Substitutions in a nanobody designed against LptC

The target is the LPS export ABC transporter periplasmic protein LptC from Bacteroidota, possibly a single domain of it: MYKSLIMLSGALVLWCSCSNSVQQVIALSSANEQPDQIGDSVLLSYIDTAGLRVVMSARYMRVYAMHTTQPRTELDSGIHVIFYTLQGKPQAELFARKAIRYNSEKRSKATGQVVLRNQQGEQLETEVLSWDEQSGKLYTDAPVKITRQDEVLFGNGLTGNSDFSKYEMLNITGRVKLNL

The starting nanobody, numbered sequentially along its chain, is: QVQLVESGGGLVQAGGSLRLSCAASGRTFSILAMGWFRQAQGKEREFVATIIWGSGFTYYTNSVKGRFTISRDDATNTVYLQMNSLKPEDTAIYYCAATTGLLGLPYTPREKYDYWGQGTQVTVSS

Folding the sequences together gives this model.
């Protein structure tokens, strides 16, 4: 036991310091991707063939397109997303600390105290929530809390449609009825 | 139905501080956001700050950033407005407001908020 610890401490740390400098350079090179665009206090509109559907605002935006192995748009320091009906009325809205859109995969992910509320007043709370833009599905494997008109549900994992009008909790772990 | 009750207003000298409280009761599980508006004599009611339940995100009008802090206590369903470095221009009736629907953008119009308290007077002397 302590021989393994000494071998790791004595042999790997000292002689691997020279090797570690090479690994540190490689890691720093990967971590030093530069964004192609930076935004402060941005408002983005996602428009389809039928009109305006999604509006999102964020404090900071970084777009990585040309000098990266993974093209993406990063939003941080608080995001607010509104999903509109074709008539221009809010249908659902989301709040989170951060979001990432992976451009090639057409997949998005919101993280950090995620709140998603639909027009019916149902609210999802979780730490991570993903969307597949091509299937129109949202999902998470993380713990979820759903507040409905007469109950609160707790579970692990959820799938649903992208505007949160239909959903299924994957593993219900608790239920509290609300006395109204 | 959500009921909102404000407290903590009063008279304070410029540069001083006050903390406003707003206690929510009723169907509090349905609240998406709570915030504060203010109305100076002869003026329209204006947005001050709001906080999003669940996420804790806060929004402020520019004139109060760095001086005012909105916060909440989940256990008591109470929202606070800590007001520091008060100026005579902050003199107003302060109203607590809440929405149980979707907030949307812009979030500053008073029409985005469904429930209102009675208001508490804040007077800042020079």
């Amino acid at each position: 036991m302590y021989k393994s610890l000494i071998m790791l401490s004595g042999a790997l740390v000292l002689w691997c310091s020279c090797s570690n400098s090479v690994q540190q350079v490689i890691a720093l090179s990967s971590a030093n991707e530069q964004p192609d665009q930076i935004g402060d206090s941005v408002l983005l509109s996602y428009i389809d063939t039928a009109g305006l559907r999604v509006v999102m605002s964020a404090r900071y935006m970084r777009v990585y397109a040309m000098h990266t192995t993974q093209p993406r748009t990063e939003l941080d320091s608080g995001i607010h997303v509104i999903f509109y009906t074709l008539q221009g009325k809010p249908q659902a809205e989301l709040f989170a600390r951060k979001a990432i859109r992976y451009n090639s995969e057409k997949r998005s992910k919101a993280t950090g105290q995620v709140v998603l509320r639909n027009q019916q007043g149902e609210q999802l709370e979780t730490e991570v929530l993903s969307w597949d833009e091509q299937s129109g599905k949202l999902y998470t494997d993380a713990p979820v809390k759903i507040t409905r008109q007469d109950e609160v549900l707790f579970g692990n994992g959820l799938t649903g449609n992208s505007d949160f009008s239909k959903y299924e909790m994957l593993n219900i772990t608790g239920r509290v009825k609300l006395n109204l | 139905q959500v009921q909102l009750v404000e407290s903590g207003g009063g008279l304070v000298q410029a540069g001083g501080s006050l903390r406003l409280s707003c206690a929510a009761s009723g169907r509090t599980f349905s609240i998406l956001a709570m915030g504060w508006f203010r109305q100076a004599q002869g003026k329209e009611r204006e947005f001050v700050a709001t906080i999003i339940w669940g996420s804790g995100f806060t929004y402020y009008t520019n004139s109060v950033k760095g001086r005012f802090t909105i916060s909440r206590d989940d256990a008591t369903n109470t929202v606070y407005l800590q007001m520091n470095s008060l100026k005579p221009e902050d003199t107003a009736i302060y109203y607590c407001a809440a929405t149980t629907g979707l907030l949307g953008l812009p979030y500053t119009p008073r029409e985005k908020y469904d429930y209102w308290g009675q208001g508490t007077q804040v007077t800042v002397s020079s």

All structures and binding outcomes here come from computed predictions, and none has been measured.

The first design carries Ser55Gln in CDR2, where the serine hydrogen-bonds to the backbone of target Gln113 and rests against Val115. The model suggests that this leaves affinity far lower than before, and the starting design stays. No reliable binding pose emerges, perhaps because the longer glutamine cannot fit where serine does.

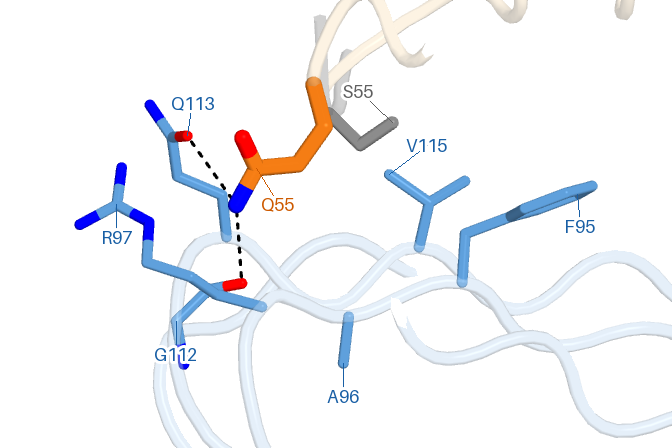
Ser55Gln near Gln113 and Val115, with the old side chain in gray, the new one in orange and target residues in blue. The close-ups each come from a single predicted structure, whose polar contacts are dashed; some don't hold up in repeat predictions, and the text doesn't count them.

Phe57Tyr adds a hydroxyl to a CDR2 ring that lies against target Phe95, Ala96 and Arg97. Predicted recognition is poorer than in the starting design, which is retained. Tyrosine keeps the packing and adds hydrogen bonds to the backbone of target Arg97 and Gly112, while binder Leu102 loses touch with target Asn118. The new bonds may not repay the cost of stripping water from the hydroxyl.

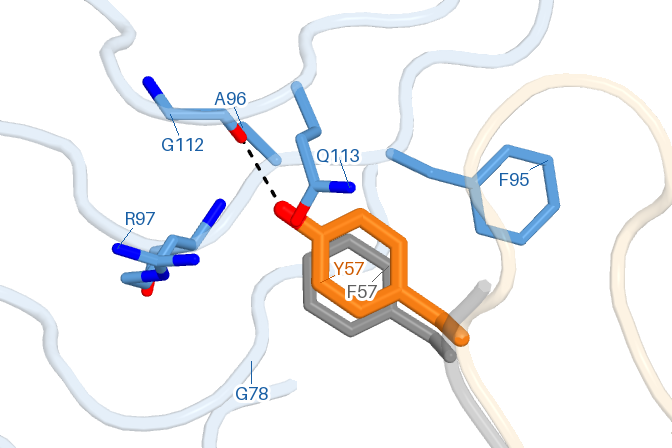
Phe57Tyr beside target Phe95, Ala96, Arg97 and Gly112.

Phe57Ile replaces the same ring with a branched aliphatic side chain. The predicted outcome is a gain of affinity, making this the best design so far. Isoleucine keeps target Phe95 and Ala96 but releases Arg97, and binder Ser55 loses its bond to target Gln113. A compact nonpolar residue seems to suit this strand better than either ring, despite making fewer contacts.

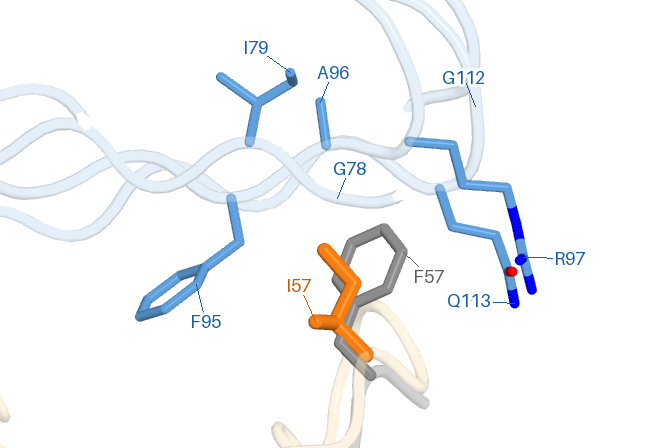
Phe57Ile beside target Phe95, Ala96 and Arg97.

In CDR3, Gly104Arg alters a residue that hydrogen-bonds to the backbone of target Glu93. The model suggests much weaker binding, so glycine stays. The variant has no dependable pose. Although arginine could in principle pair with glutamate, this close approach to the target's strand probably leaves little room for a side chain.

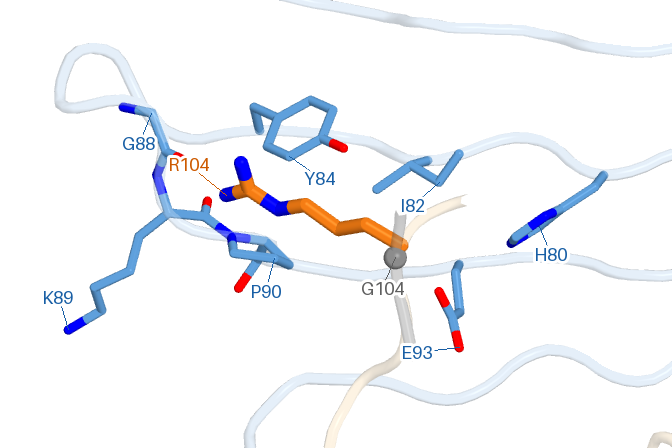
Gly104Arg, laid onto the earlier design's pose, near target His80, Ile82 and Glu93.

Phe29Trp enlarges a CDR1 ring that touches target Gln149 and Leu178. In this variant, predicted recognition improves, and Trp29 joins Ile57 in the best design so far. Tryptophan packs against target Thr147 and Leu178 and hydrogen-bonds to the backbone of Gln149. It may suit this partly polar patch better than the wholly nonpolar phenylalanine, though the contacts alone do not establish why.

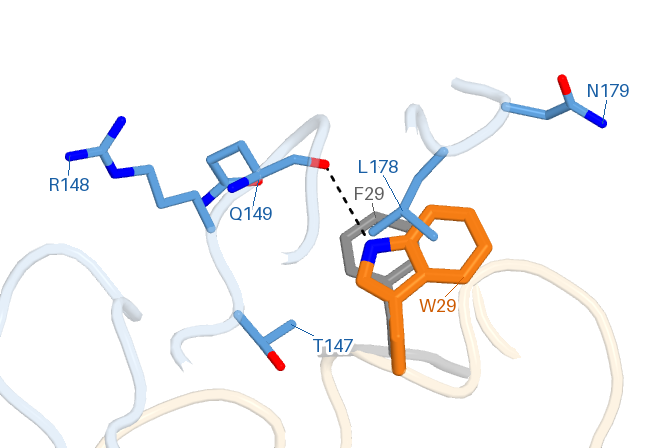
Phe29Trp among target Thr147, Gln149 and Leu178.

Gly54Tyr places a ring in CDR2 where glycine only grazes target Gln113, Val115 and Glu125. The prediction is a loss of affinity, and the substitution is dropped. Tyrosine gains packing against target Val115, but binder Trp29 and Ile31 lose their hydrogen bonds to target Gln149 and Arg117, respectively. The added bulk may shift how the nanobody sits.

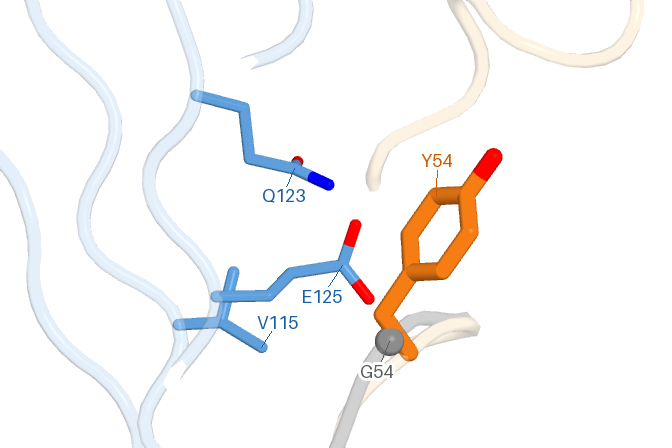
Gly54Tyr near target Val115, Gln123 and Glu125.

Trp29His shrinks the ring that contacts target Thr147, Gln149 and Leu178. The model leaves affinity about where it was, and Trp29 is kept. Histidine preserves the packing on Thr147 and Leu178 without bonding to Gln149, which suggests that neither that hydrogen bond nor the full size of tryptophan is essential.

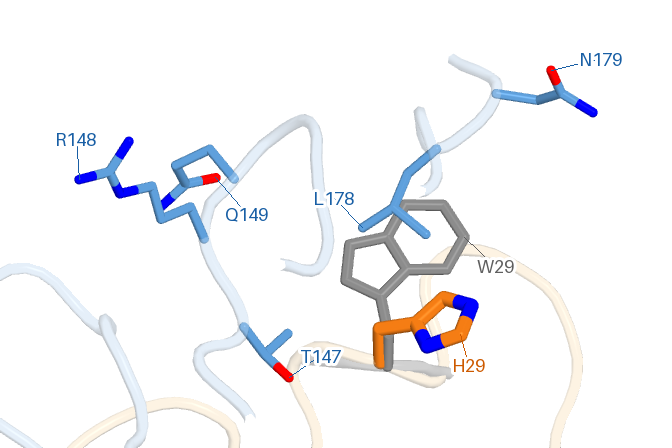
Trp29His among target Thr147, Gln149 and Leu178.

Trp53Met changes a CDR2 residue with no consistent target contact. Predicted recognition is improved, so Met53 enters the best design so far. Methionine makes no consistent contact either, and binder Ile31 loses its backbone hydrogen bond to target Arg117. The contacts do not explain this gain, though an indirect effect on loop shape is possible.

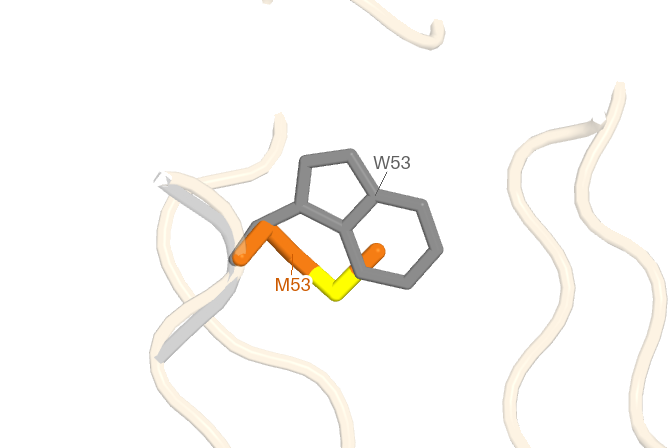
Trp53Met, with no target residue close enough to be drawn.

Leu32Met alters the CDR1 side chain lying against target Phe95 and Arg117. The predicted outcome is a large loss of affinity, and leucine remains. Methionine keeps both contacts and also reaches target Glu93, while binder Arg27 comes away from target Leu180. Leucine's branched shape may fit here in a way that a longer, more flexible chain cannot, even though both are hydrophobic.

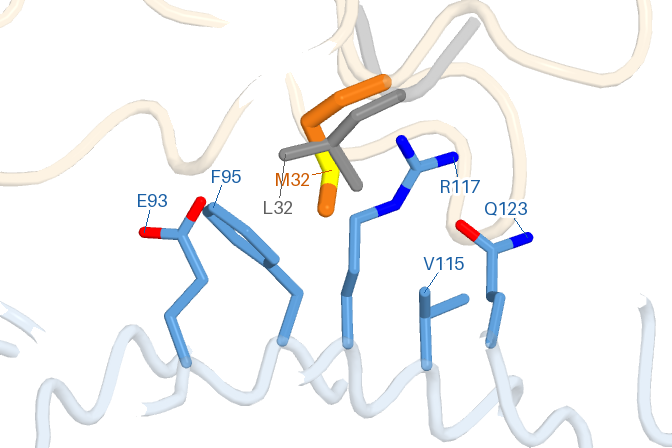
Leu32Met near target Glu93, Phe95 and Arg117.

Leu105His changes a CDR3 residue that packs against target His80 and Ile82. The model suggests lower affinity than before, so the substitution is set aside. Histidine only brushes those two residues and target Tyr2. The likely cost is the loss of nonpolar packing with nothing to replace it.

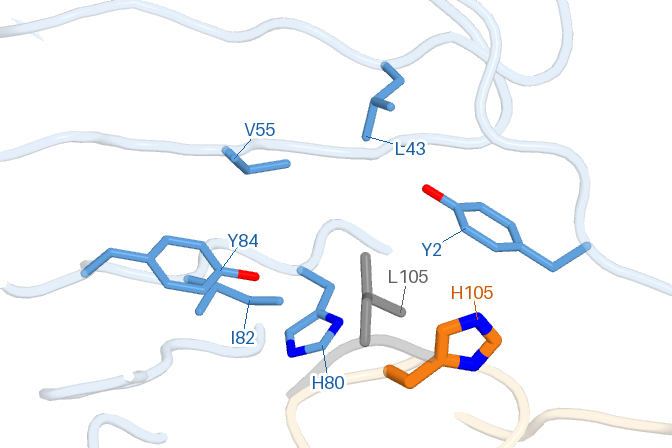
Leu105His near target Tyr2, His80 and Ile82.

Trp29Gln removes the ring, which now touches target Thr147, Leu178 and Leu180 and bonds to the Gln149 backbone. Predicted recognition is roughly equal to that of the best design so far, which keeps Trp29. Glutamine retains only the Leu178 contact, so the position appears tolerant. All three residues that outperform or replace phenylalanine here have a polar group, although the contacts do not show that this matters.

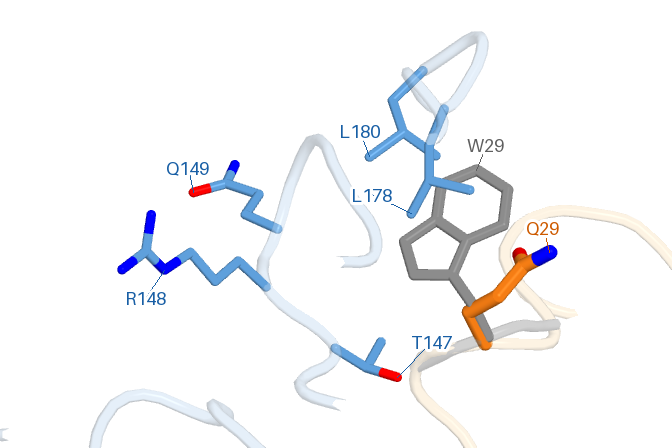
Trp29Gln near target Thr147, Gln149, Leu178 and Leu180.

In CDR1, Arg27Phe replaces a residue that hydrogen-bonds to the backbone of target Gln149 and leans on Leu180. A loss of affinity is predicted, and arginine stays. Phenylalanine finds no lasting contact, and binder Trp29 moves from target Thr147 and Leu178 toward Gly121, Arg148 and Gln149, losing its hydrogen bond. A hydrophobic ring here may disturb the arrangement of the loop.

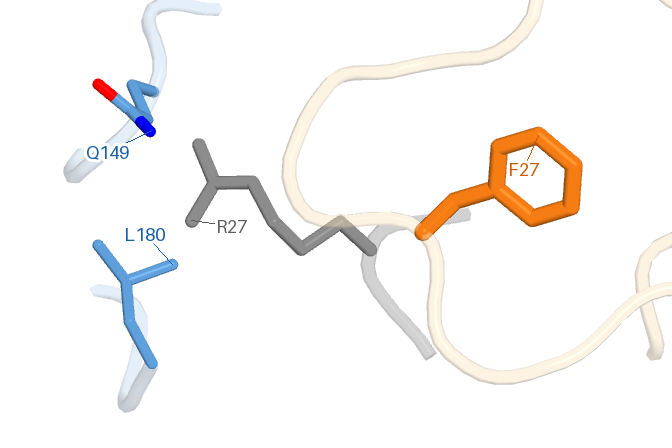
Arg27Phe near target Gln149 and Leu180.

Leu103Ala trims a CDR3 residue whose contact with the target is a backbone hydrogen bond to Glu93. The model suggests far lower affinity, so leucine is retained. No convincing pose is found. Alanine could form the same backbone bond, so the leucine side chain probably helps hold the loop in its binding shape.

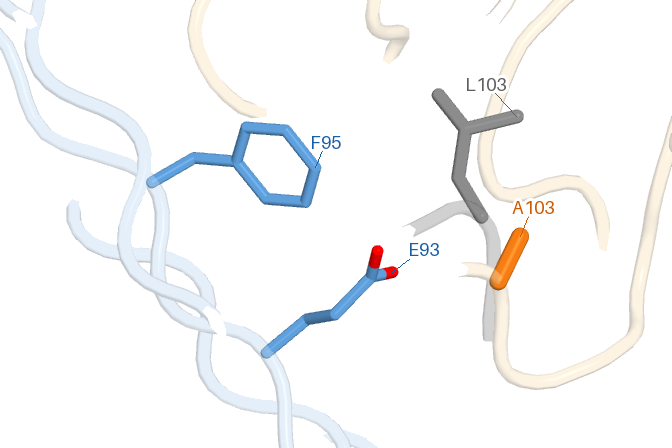
Leu103Ala near target Glu93 and Phe95.

Arg27Lys keeps the positive charge at the position touching target Gln149 and Leu180. Predicted recognition is about the same, and the best design so far is unchanged. Lysine, like phenylalanine, makes no lasting contact. Arginine's contacts therefore seem dispensable, and a flexible, charged side chain may simply suit this position better than a ring.

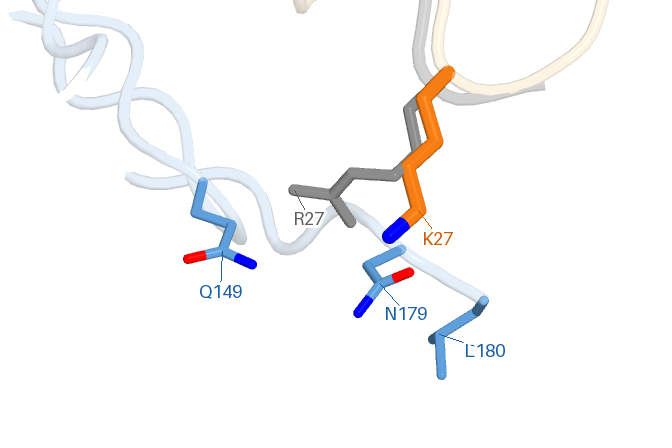
Arg27Lys near target Gln149 and Leu180.

Leu105Trp puts a large ring in place of the leucine on target His80 and Ile82. The prediction is essentially no change in affinity, and Leu105 stays. Tryptophan packs against target Leu43, Val55 and Ser57 instead. Unlike histidine, it appears to make up for the lost contacts on another largely nonpolar surface.

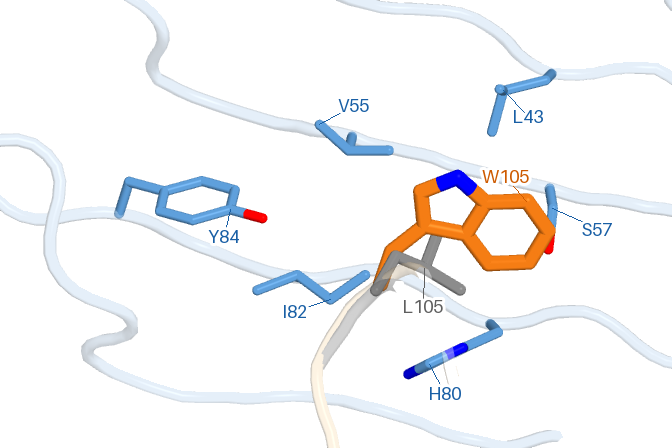
Leu105Trp among target Leu43, Val55, Ser57, His80 and Ile82.

Leu102Asp introduces a charge in CDR3 where leucine nestles among target Pro90, Gln91, Glu93, Arg117, Asn118 and Gln119. The model suggests much lower affinity, and the substitution is discarded. The variant has no reliable pose. Aspartate probably forfeits the broad packing and buries a negative charge near Glu93, a cost that nearby Arg117 does not seem to offset.

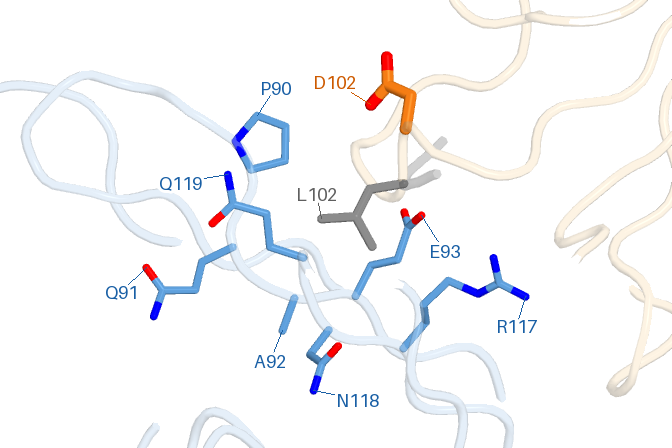
Leu102Asp, laid onto the earlier design's pose, near target Pro90, Gln91, Glu93, Arg117, Asn118 and Gln119.

Gly104Ser adds a small side chain to the glycine bonded to the backbone of target Glu93. Predicted recognition is far poorer, so glycine again stays. As with arginine, no trustworthy pose results. Since small and large replacements both fare badly, the site likely needs either the empty space or the unusual backbone angles that glycine allows.

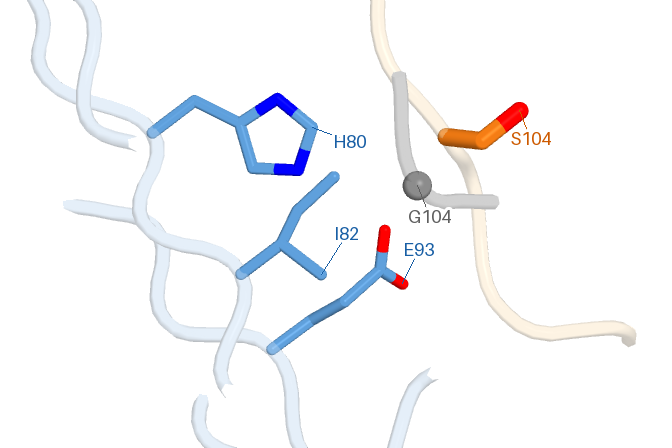
Gly104Ser near target His80, Ile82 and Glu93.

Ser30Tyr enlarges a CDR1 residue that makes a backbone hydrogen bond to target Arg117. The predicted outcome is a loss of affinity, and serine is kept. Tyrosine preserves that bond, packs against target Gln149 and bonds to its backbone, while binder Arg27 loses its own bond there. Because Arg27Lys tolerates that loss, the contacts leave this result largely unexplained.

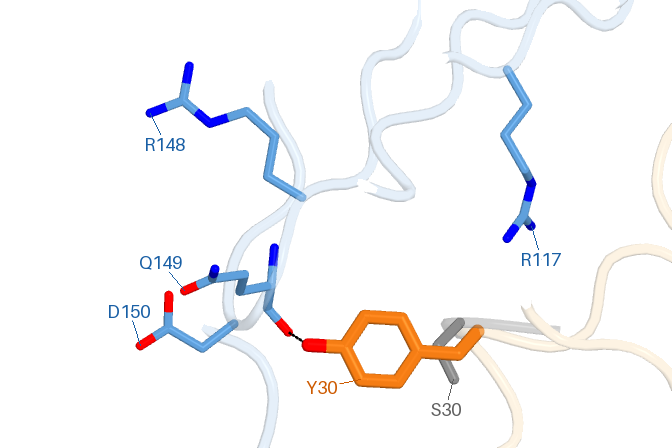
Ser30Tyr near target Arg117 and Gln149.

The best design overall combines Phe29Trp, Trp53Met and Phe57Ile. It has a confidently modelled interface and is predicted to bind far better than the starting nanobody. Its sequence is: QVQLVESGGGLVQAGGSLRLSCAASGRTWSILAMGWFRQAQGKEREFVATIIMGSGITYYTNSVKGRFTISRDDATNTVYLQMNSLKPEDTAIYYCAATTGLLGLPYTPREKYDYWGQGTQVTVSS

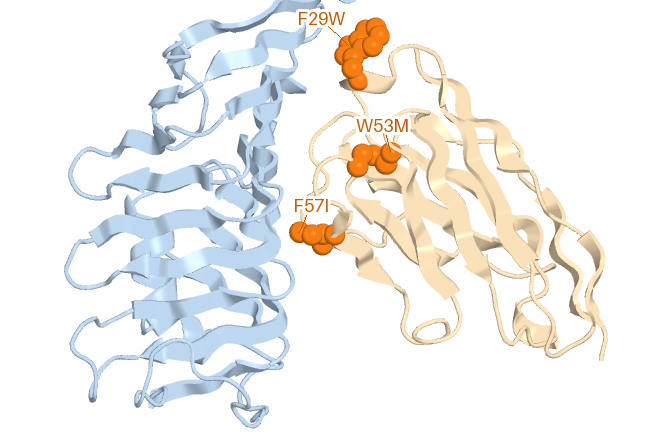
The final complex, with the target in pale blue, the binder in pale orange and the side chains that differ from the start as orange spheres.

The predictions favor a binder that fits closely against the target strands bearing Glu93, Phe95 and Arg117. In CDR3, this means Leu102 for broad packing, and Leu103 and Gly104 for the loop that bonds to the Glu93 backbone. Binder position 105 does best with a substantial hydrophobic side chain, either leucine or tryptophan. Target Phe95 is surrounded by binder Leu32, Ile52, Ile57 and Tyr59, with branched aliphatic residues preferred at 32 and 57. Binder Ser30 and Thr100 add backbone hydrogen bonds to target Arg117.

Near target Gln149 and Leu178 the predictions are more permissive, accepting tryptophan, histidine or glutamine at binder position 29 and arginine or lysine at 27. Methionine is favored over tryptophan at 53, away from the target. The predictions argue against enlarging binder Ser30, Gly54, Ser55 or Gly104, trimming Leu103, or placing methionine at 32, aspartate at 102, histidine at 105 or phenylalanine at 27. Throughout, extra contacts are a poor guide to predicted affinity, and preserving the central fit appears to matter more.